The target is a DUF559 domain-containing protein from Piscirickettsia.

Target sequence: MPSRVSAGERAFKLHCRLEKITLPEQEYRFHKTRKWRFDFAWPDLKIAVEVEGGAYSQGRHTRGKGFEADCEKYNTATESGWRVFRYSTQQVSQYIAIRQLKRVLEKYHVDD

Starting antibody Fv, numbered sequentially along each chain: VH: EVQLVESGGGLVQPGGSLRLSCAASGFDIRYRAMHWVRQAPGKGLEWVAAISVLEDKTYYADSVKGRFTISADTSKNTAYLQMNSLRAEDTAVYYCSRQSIFGALAVWGQGTLVTVSS VL: DIQMTQSPSSLSASVGDRVTITCRASQDIDDSLAWYQQKPGKAPKLLIYSADKLQSGVPSRFSGSRSGTDFTLTISSLQPEDFATYYCQQYDDYPWTFGQGTKVEIK

All structures and outcomes here were predicted computationally, and none was checked by experiment.

Round 1 combined VH V107R with VL S32A, and predicted binding was essentially unchanged. In CDR-H3, V107 had only grazed target D112, while arginine lay against both D111 and D112 and hydrogen-bonded to the D111 backbone. In CDR-L1, alanine sat closer against target K20 than serine had. Arginine looks well suited to that acidic tail, but the added contacts brought no net gain, and the starting design remained the incumbent.

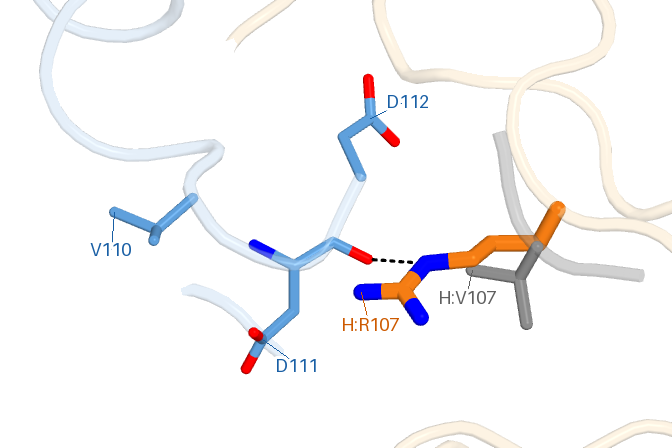
VH V107R beside target V110, D111 and D112, with the old side chain gray, the new one orange and target residues blue. Throughout, dashed lines are the polar contacts of just the one model drawn; the discussion ignores those that don't recur across predictions.

In round 2, VH S100N was predicted to bind more tightly and became the incumbent. This CDR-H3 serine had made a backbone hydrogen bond to target T22. Asparagine lacked that bond but rested against target D112, so the slightly longer polar side chain may have fitted better beside the tail.

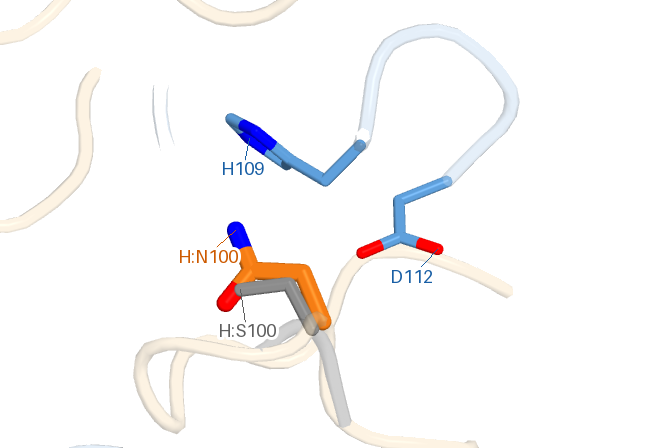
VH S100N with target H109 and D112.

Round 3 tried VH Y31V/I101V, and the modelled interaction got weaker. In CDR-H1, Y31 had covered target P43 and D44, whereas valine touched E25 and P43. In CDR-H3, V101 kept the backbone hydrogen bonds to target T22 and D112 and still met W42, L45, L105 and H109, but no longer nestled against T22. Both mutations removed bulk, and this round could not tell their effects apart.

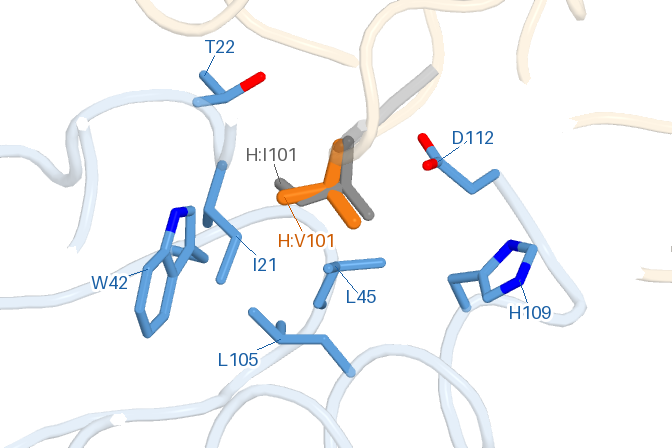
VH I101V among target I21, T22, W42, L45, L105, H109 and D112.

With VH Q99G/N100S in round 4, predicted binding was reduced. Glycine lost the faint contact Q99 had with target T22, while serine regained the T22 backbone bond and still touched D112. The contacts did not explain the drop. Undoing round 2 probably contributed, and glycine may have loosened CDR-H3.

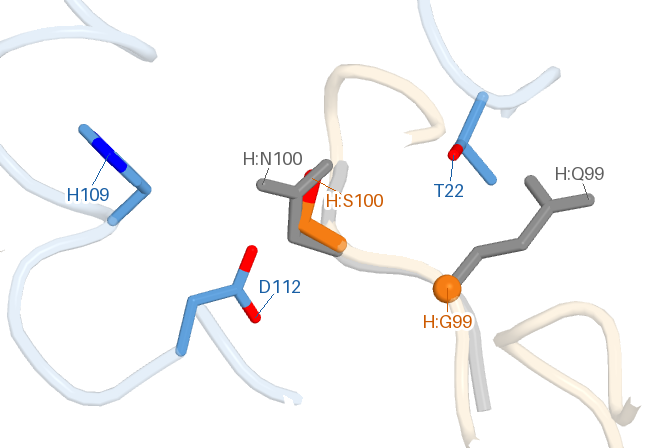
VH Q99G/N100S with target T22, H109 and D112.

Round 5, VH L54F with VL S32Y, was predicted to destabilize the complex severely. The CDR-H2 leucine had lain along target L23 and E25, and phenylalanine met L23 and P24 instead. Tyrosine touched target K20 but lost the hydrogen bond that serine made to it in the incumbent. Either ring could have been too bulky for this target loop.

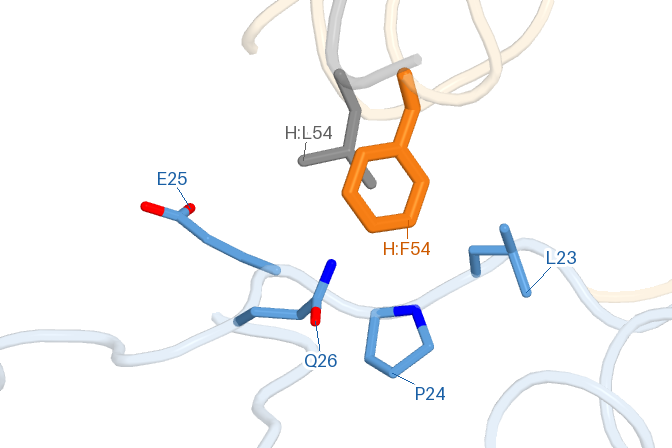
VH L54F beside target L23, P24, E25 and Q26.

Round 6 paired VH G103L with VL S32A and was superior by the score. Glycine had offered no lasting contact from CDR-H3, but leucine settled against target K20 and T22. Alanine traded the K20 hydrogen bond for simple packing, and VH N100 gained a backbone bond to T22. Leucine could plausibly cover the nonpolar stem of the lysine, and since S32A had been part of a neutral pair earlier, G103L was the likelier contributor. Both mutations were carried forward.

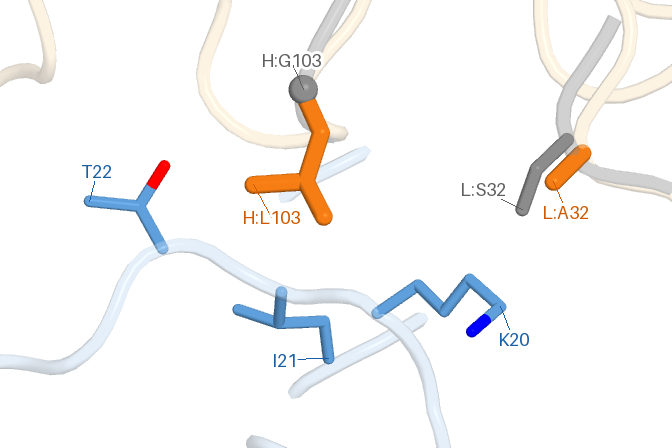
VH G103L and VL S32A with target K20, I21 and T22.

For VH E55L with VL S56R in round 7, the modelled interaction got much weaker. In CDR-H2, E55 had formed a salt bridge with target R17 and touched L23. In CDR-L2, S56 had rested on target V110 and hydrogen-bonded to its backbone. Neither replacement held on to the target. The Fv shifted, also separating VH L54 from target L23, VH I101 from H109 and VL A32 from K20. Removing two polar anchors together may have let it slide.

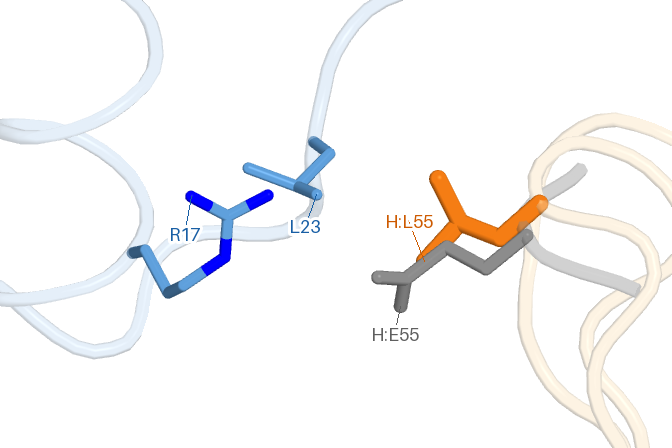
VH E55L with target R17 and L23.

In round 8, VH Y31I/R32I was far inferior by the score. Y31 had leaned on target P43, and its CDR-H1 neighbor R32 had formed salt bridges with target D44 and D112. The variant could not be placed reliably, so its contacts were uncertain. Isoleucine cannot pair with those acids, a likely cost, although the tyrosine was lost too.

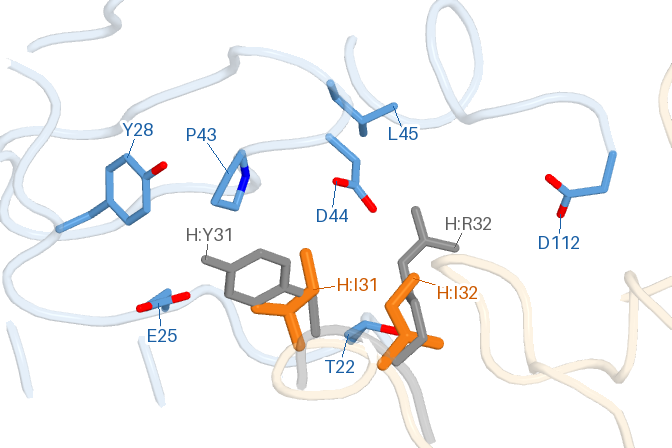
VH Y31I/R32I with target T22, E25, Y28, P43, D44, L45 and D112.

VH L54F/L103M, in round 9, was predicted to bind more weakly. Phenylalanine kept the contacts with target L23 and E25 and added P24, and VL Y49 came to rest on target H109. Methionine still reached target K20 but lost T22. That loss could have mattered, though L54F had now appeared in two weaker pairs.

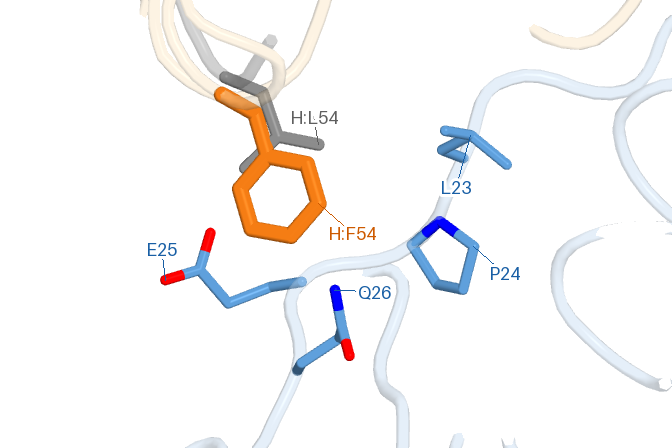
VH L54F against target L23, P24, E25 and Q26.

Round 10 introduced VH Y31I/E55M, and predicted binding was sharply reduced. The Fv moved, leaving I31 away from target P43 and just brushing S93, Q94 and Y95. Methionine gave up the salt bridge to target R17 and landed among E19, Y95, I98, R99 and K102. VH L54 lost target L23, and VH I101 lost L45. Both variants lacking E55 had shifted, suggesting that its charge helped orient the Fv, though each carried another mutation.

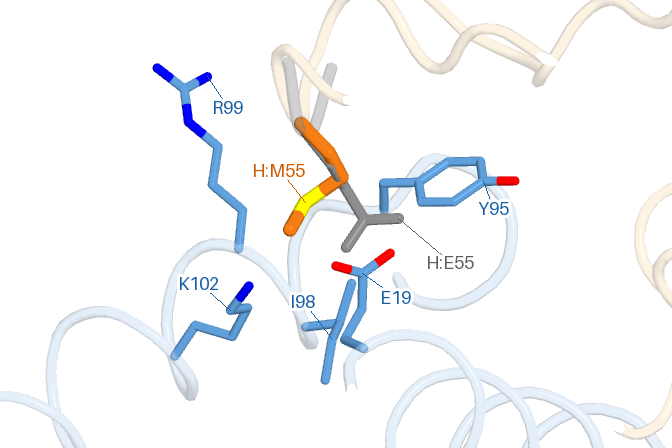
VH E55M with target E19, Y95, I98, R99 and K102, the old binder overlaid on the new pose.

Round 11 tested VH I101V alone and left predicted binding about the same. Valine lost packing against target T22 and W42, but kept L45, L105, H109 and the backbone bonds. A smaller branched side chain evidently sufficed, which pointed to Y31V as the problem in round 3, albeit in a different background. The incumbent kept isoleucine.

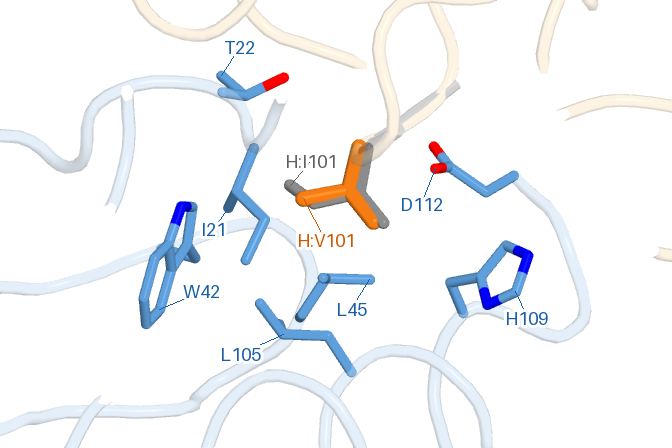
VH I101V surrounded by target I21, T22, W42, L45, L105, H109 and D112.

In round 12, VH N100Q was predicted to destabilize the complex greatly. Asparagine had touched target D112 and bonded through the backbone to T22, whereas the glutamine variant had no dependable placement. Both residues carry an amide, so the extra methylene probably exceeded the room available.

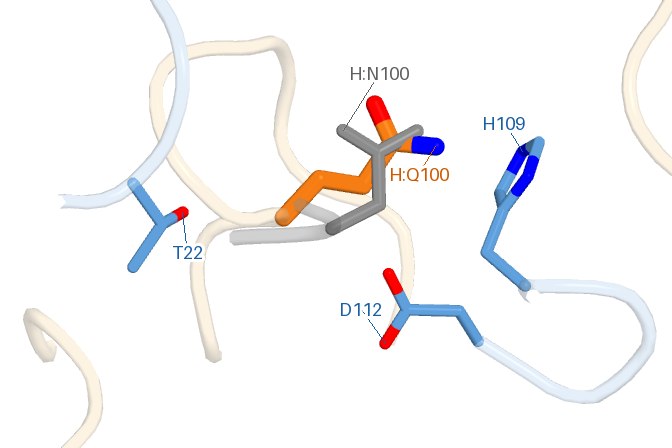
VH N100Q near target T22, H109 and D112, the variant overlaid on the earlier design's pose.

With VH D28N/Q99E in round 13, the modelled interaction got stronger, and both mutations entered the incumbent. Position 28 in CDR-H1 made no persistent target contact before or after, position 99 still only skimmed target T22, and VH L54 lost target L23. The contacts did not account for the gain. Moving a negative charge from CDR-H1 to CDR-H3 might have altered the electrostatics or loop shape.

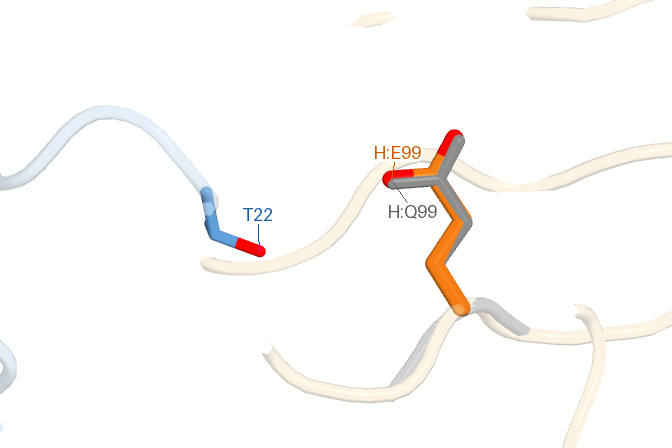
VH Q99E beside target T22.

VL Q55E in round 14 made no appreciable difference to predicted binding and was not kept. The CDR-L2 glutamine had lightly brushed target H109 and D112. Glutamate hydrogen-bonded to H109, but VH N100 lost its contact with D112, perhaps offsetting the new bond.

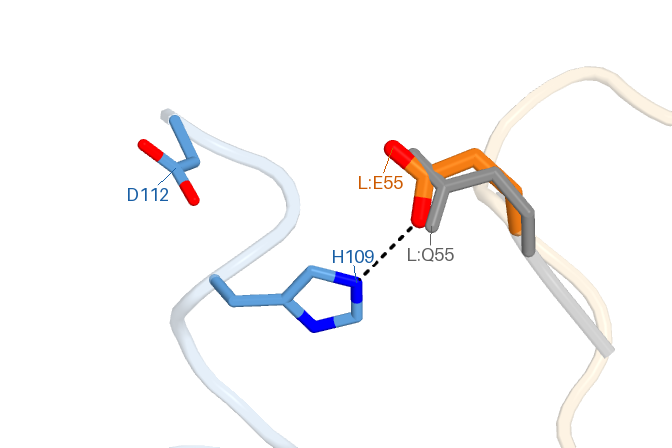
VL Q55E with target H109 and D112.

Round 15 made VH L103S, and predicted binding was reduced. Serine still touched target K20 and hydrogen-bonded to its backbone, and VH Y31 picked up target E25, but the leucine's contact with T22 disappeared. As a single mutation, this supported the idea that nonpolar coverage of both K20 and T22 was worth more here than a hydrogen bond.

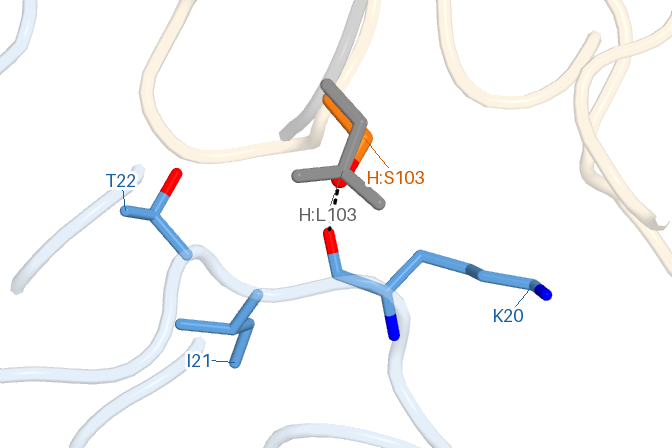
VH L103S with target K20, I21 and T22.

The best design overall was the round 13 incumbent, carrying VH D28N/Q99E/S100N/G103L and VL S32A. It had a confidently modelled interface and was predicted to bind far more tightly than the start.

Final sequence: VH: EVQLVESGGGLVQPGGSLRLSCAASGFNIRYRAMHWVRQAPGKGLEWVAAISVLEDKTYYADSVKGRFTISADTSKNTAYLQMNSLRAEDTAVYYCSRENIFLALAVWGQGTLVTVSS VL: DIQMTQSPSSLSASVGDRVTITCRASQDIDDALAWYQQKPGKAPKLLIYSADKLQSGVPSRFSGSRSGTDFTLTISSLQPEDFATYYCQQYDDYPWTFGQGTKVEIK

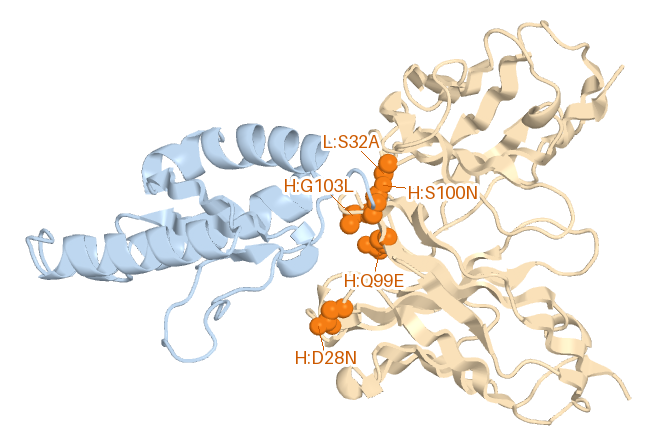
The final complex, with the target pale blue, the binder pale orange and side chains that differ from the start as orange spheres.

Against this target, the predictions favored a CDR-H3 that hydrogen-bonded through its backbone to target T22 and covered the neighboring hydrophobic surface. That meant isoleucine or valine at VH 101 against target L45 and L105, with VH F102, never varied, against I21, L105, E106 and H109. They preferred leucine at VH 103, spanning target K20 and T22, and asparagine at VH 100, where serine did less well and glutamine far worse.

Around that core, the favored designs kept complementary charges: VH R32 with target D44 and D112, and VH E55 with R17, along with the untested pairings of VH R98 with D112, VH R30 with E25 and VL D92 with K20. They also kept VH Y31 over target P43 and small residues at VL 32 and 56. Judging from paired mutations only, the predictions argued against hydrophobic replacements for VH R32 or E55, aliphatic ones for VH Y31, and aromatic rings at VH 54 or VL 32. Extra hydrogen bonds to the target's tail brought no predicted gain.